Scientist: The site on our target, 3'-5' exonuclease domain-containing protein 2 from Melaminivora suipulveris, sets a largely hydrophobic loop beside a polar, positively charged stretch. How does one minibinder satisfy both?

The target is MPRRLPPTKEQSALLPPFPTLAPARIHVPATPEEFAAARAALLAAPVLGFDTESRPLFTVGAHDAGPALVQLATPQDAWLLQLHRPEALQLAREVLAQERILKVGFGLDNDRRSLPERLGTLPANVQDLDRVFARHGFGRNVGLRAAVALVLGQCLSKSKRLSTSNWSARTLSPGQIRYAANDAHGPAALYPALSAWEAAQPPVPAPRRQRGTDNPAADGHIST

The starting binder is MMTKEELLKELYELLIKYKDILEEFIKELDDLPEEEKKSMMETIEMYIKLISETIKAIEEVEKR

Colleague: It lays two helices across them, meeting the target's loop at P56 to V60 and its polar region between K160 and Q176. All structures and binding outcomes here are computed, with no experiment behind them.

Scientist: How does M46S, in the binder's second helix, alter the interaction?

Colleague: The predicted interaction is greatly diminished. M46 rests against the target's P56 and N166, and with serine no reliable pose emerges. Serine is probably too short to fill that space.

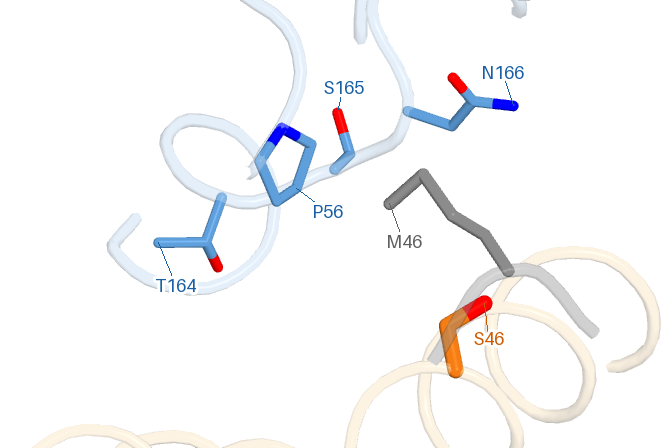
M46S near target P56 and N166, with the old side chain gray, the new one orange and target residues blue. The close-ups each come from a single predicted structure, whose polar contacts are dashed; the text follows the consensus of the predictions, so the two can differ.

Scientist: Would M46Q compromise the hold?

Colleague: Yes, severely, in the prediction. Glutamine restores most of the length, yet the binder again has no dependable placement. I infer that lying against the target's P56 takes nonpolar character as well as reach.

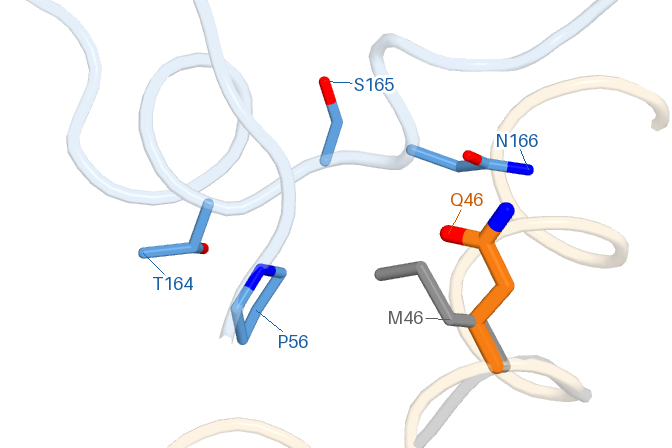
M46Q overlaid on the earlier pose, near target P56 and N166.

Scientist: Do E10M, L14S and E28Q, all in the first helix, strengthen binding?

Colleague: No, predicted binding gets much weaker. The original residues touch the target's V60, T59 and R161 respectively, with E28 forming a salt bridge. The mutant cannot be placed confidently. Lost packing or lost charge could be responsible, so the starting design remains the incumbent.

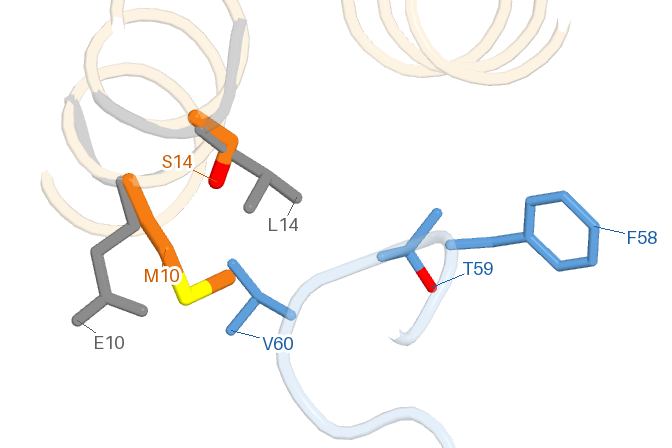
E10M and L14S overlaid on the earlier pose, near target T59 and V60.

Scientist: Could F25K, in that same helix, give a tighter hold?

Colleague: Yes, a tighter hold is predicted. Phenylalanine simply leans on the target's R161 and T164. Lysine keeps the T164 packing and hydrogen-bonds to that residue and the R161 backbone, which plausibly suits this polar patch better. The salt bridge to R161 also passes from the binder's E28 to its E36. This mutant becomes the incumbent.

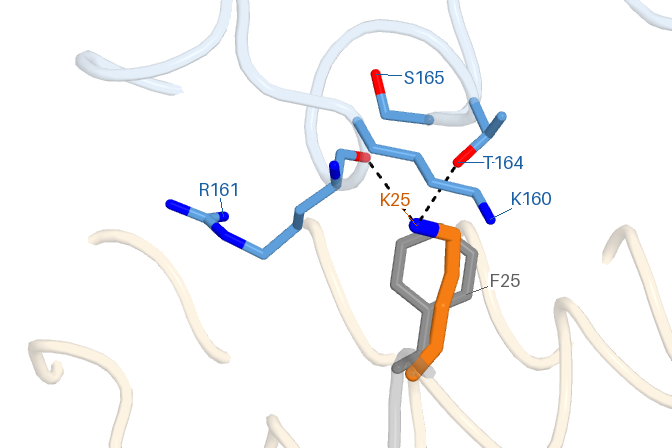
F25K near target R161 and T164.

Scientist: What does K25Y then do to the interaction?

Colleague: The modelled interaction is diminished. Tyrosine retains lysine's hydrogen bonds and adds others to the backbone of the target's T164 and S165, so its own contacts don't explain the drop. The R161 salt bridge reverts from the binder's E36 to E28, which may matter. K25 stays.

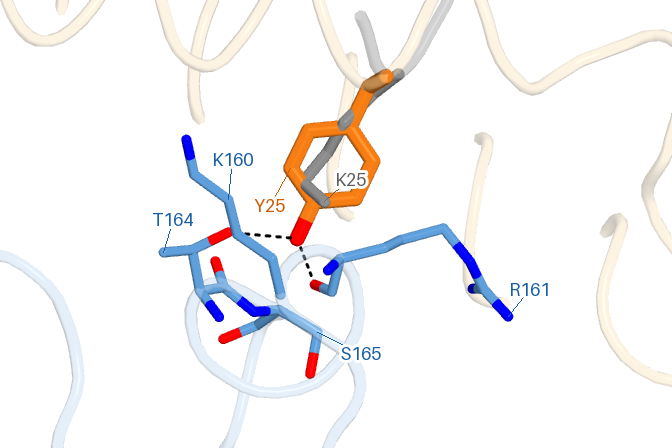
K25Y near target R161, T164 and S165.

Scientist: Would E35Q, E36Y and Y47H, along the second helix, compromise the hold?

Colleague: Yes, a large loss is expected. E35 touches the target's P174, while E36 pairs with R161 and hydrogen-bonds to S173 and the G175 backbone. Y47 covers P56 and bonds to the T164 backbone. With all of them replaced, the pose is uncertain and no single substitution can be blamed.

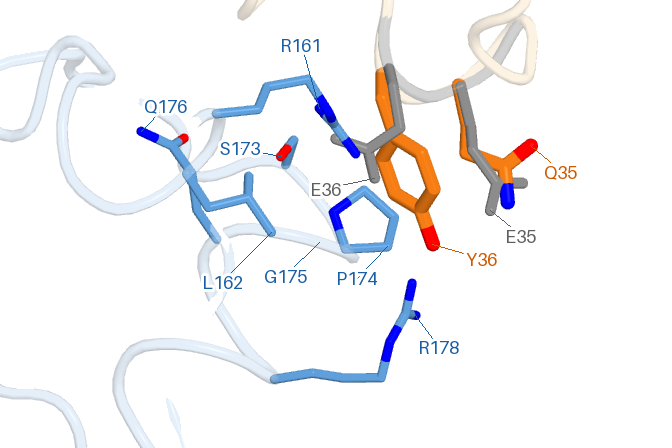
E36Y and E35Q overlaid on the earlier pose, near target R161, S173 and P174.

Scientist: Do Y18F, M46F and L50E strengthen binding?

Colleague: No, computed binding is far weaker, with no trustworthy pose. All three original residues sit against the target's P56, and L50 also meets F58. A charge beside those rings could be costly, as could a rigid ring at binder position 46, but the effects are entangled.

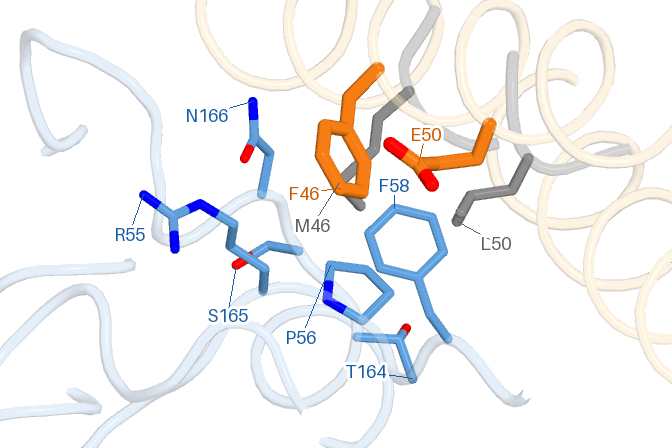
M46F and L50E near target P56, F58 and N166.

Scientist: Could L50Y alone tighten the hold?

Colleague: No, the predicted hold is looser. Leucine touches both P56 and F58 of the target, whereas tyrosine keeps only P56, and the binder's Y18 loses its P56 contact. The bulkier ring probably fits this loop less well. L50 stays.

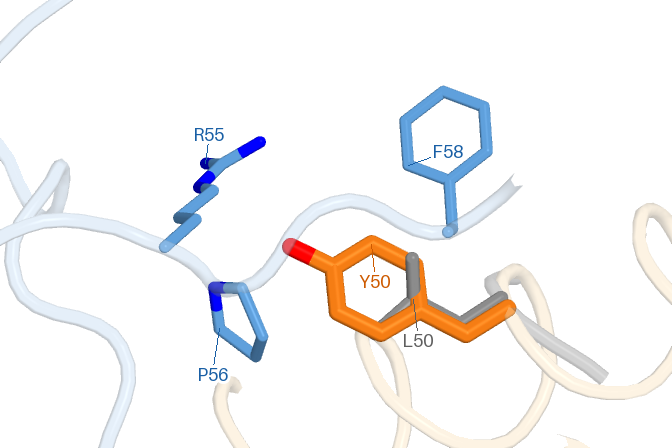
L50Y near target P56 and F58.

Scientist: How do L11W, Y18I and M46I alter the interaction?

Colleague: Together they diminish it in the prediction. In the first helix, W11 adds the target's T59 to leucine's V60 contact, while I18 trades P56 and a hydrogen bond to the L57 backbone for F58. I46 preserves methionine's contacts, consistent with a nonpolar preference there. Packing around the target's F58 rearranges, but the cause of the decline is unresolved. The incumbent stands.

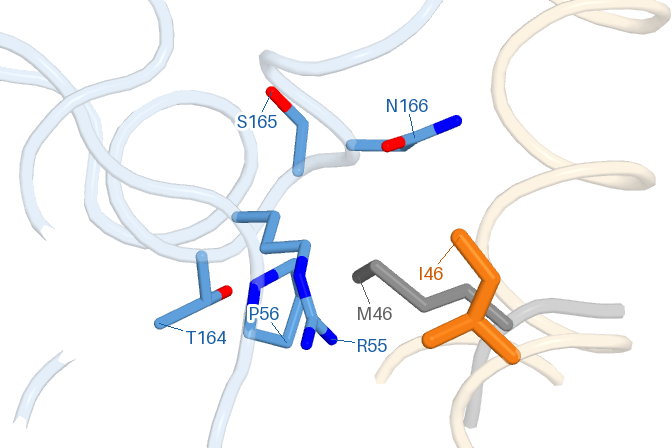
M46I near target P56 and N166.

Scientist: Would Y18F by itself compromise the hold?

Colleague: Unlikely; the predicted hold stays about the same. The ring still lies on the target's P56, though the bond to the L57 backbone goes with the hydroxyl. That bond appears dispensable. With no clear gain, the incumbent keeps Y18.

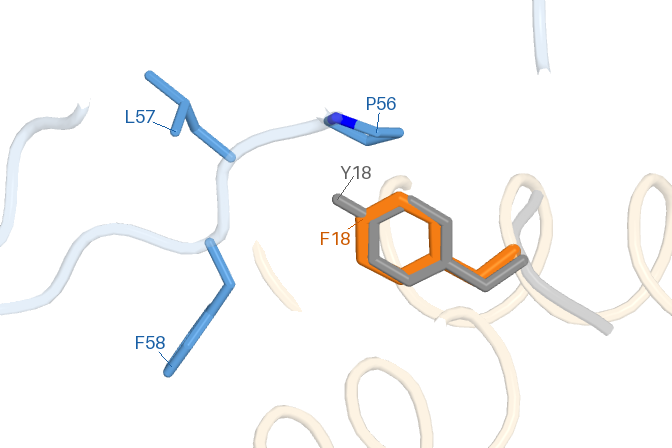
Y18F near target P56 and L57.

Scientist: Do E36S, E42M and A57K, in the second helix, strengthen binding?

Colleague: No, modelled binding weakens sharply and the placement becomes unreliable. E42 only grazes the target's N166 and A169, and the binder's A57 touches V60. Serine cannot replace E36's salt bridge to R161, which makes it a suspect, though it isn't tested alone.

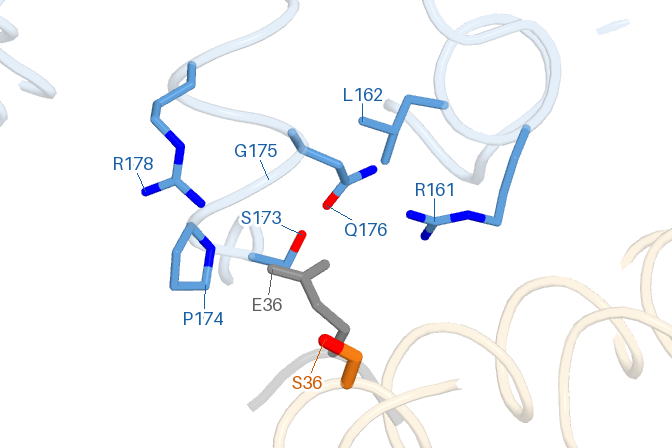
E36S near target R161, S173 and G175.

Scientist: Could L50M give a tighter hold?

Colleague: No, the expected hold stays similar. Methionine keeps the target's F58 but leaves P56, as do the binder's Y18 and Y47, while M46 gains F58. Flexible nonpolar chains seem able to redistribute the packing. The incumbent retains L50.

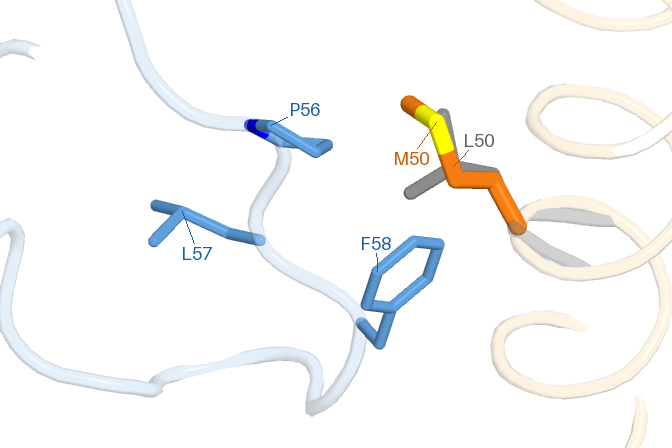
L50M near target P56 and F58.

Scientist: How do L11I, Y18F and M40Q change the interaction?

Colleague: The predicted interaction is enhanced. I11 keeps leucine's contact with the target's V60, and F18 loses the L57 hydrogen bond and only brushes P56 and L57. In the second helix, Q40 lies against R161 as methionine does, but also hydrogen-bonds to it. That bond is a plausible contributor, since Y18F alone is neutral, although M40Q isn't isolated. All three substitutions enter the incumbent.

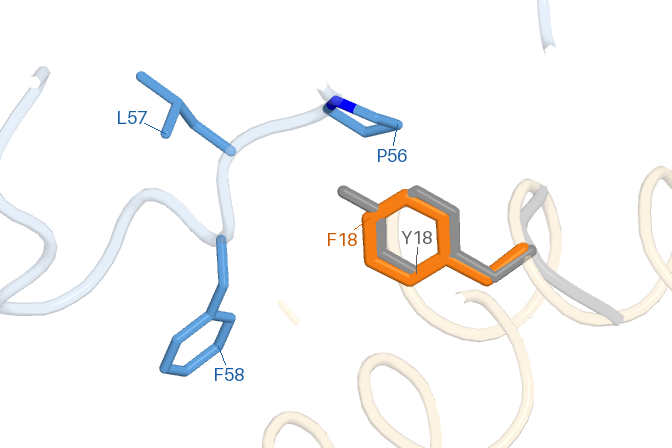
Y18F near target P56 and L57.

Scientist: Would I21Y, in the first helix, compromise the hold?

Colleague: Unlikely; the computed hold hardly changes. Tyrosine extends isoleucine's packing on the target's T164 to K160, and the binder's E24 gains a salt bridge to K160. These extra contacts bring no clear benefit, so I21 stays.

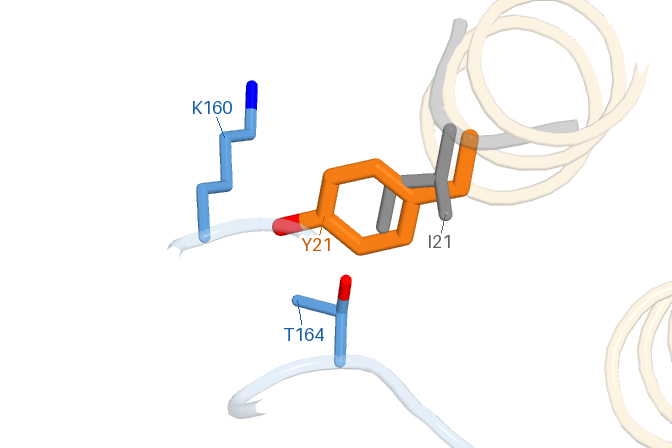
I21Y near target K160 and T164.

Scientist: Does S39D, in the second helix, strengthen binding?

Colleague: No, predicted binding gets far weaker. Serine hydrogen-bonds to the target's Q176, and aspartate leaves no convincing pose. Perhaps its charge is poorly accommodated so near the binder's E35 and E36, or the spot needs a hydroxyl.

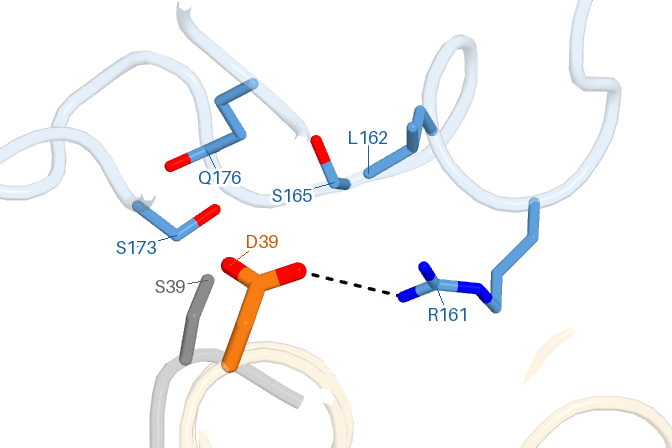
S39D near target R161, S173 and Q176.

Scientist: Could A57P tighten the hold?

Colleague: No, a much looser hold is predicted, without a settled pose. The binder's A57 has no consistent target contact in the incumbent, so lost contacts don't explain it. Proline lacks a backbone amide hydrogen and probably distorts the second helix.

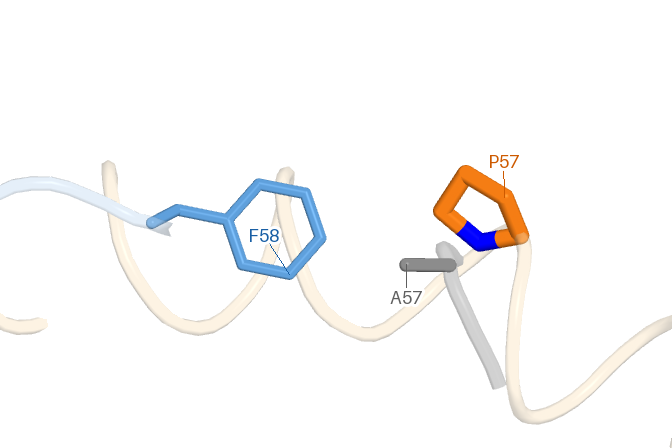
A57P overlaid on the earlier pose, near target F58.

Scientist: Which design comes out best overall?

Colleague: The one carrying L11I, Y18F, F25K and M40Q, with a confidently modelled interface predicted to be far better than the starting one.

Its sequence is MMTKEELLKEIYELLIKFKDILEEKIKELDDLPEEEKKSQMETIEMYIKLISETIKAIEEVEKR

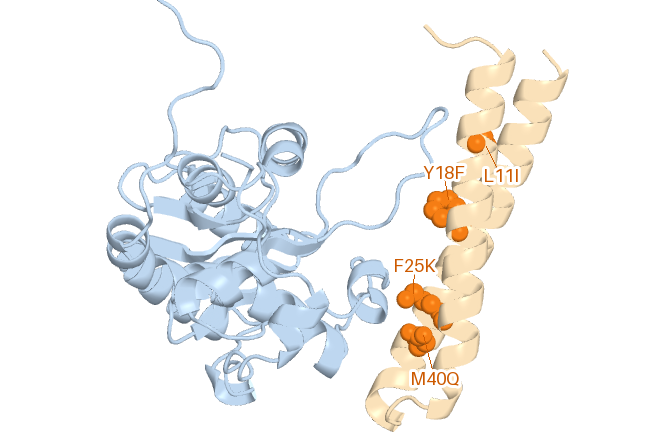
The final complex, with the target pale blue, the binder pale orange and side chains differing from the start as orange spheres.

Scientist: So what does this target want from a binder?

Colleague: At its hydrophobic loop, the predictions favor nonpolar side chains of moderate size: binder M46 and L50 against P56, alongside Y47, with L7, I11 and L14 covering V60 and T59. At its polar region, they favor lysine at binder position 25, bonding to T164 and the R161 backbone, and a small neutral S39 facing Q176. The favored design also meets R161 with an acidic E36 and a polar Q40, though neither is tested alone. The predictions argue against serine or glutamine at 46, aromatic rings at 25, tyrosine at 50, aspartate at 39 and proline at 57.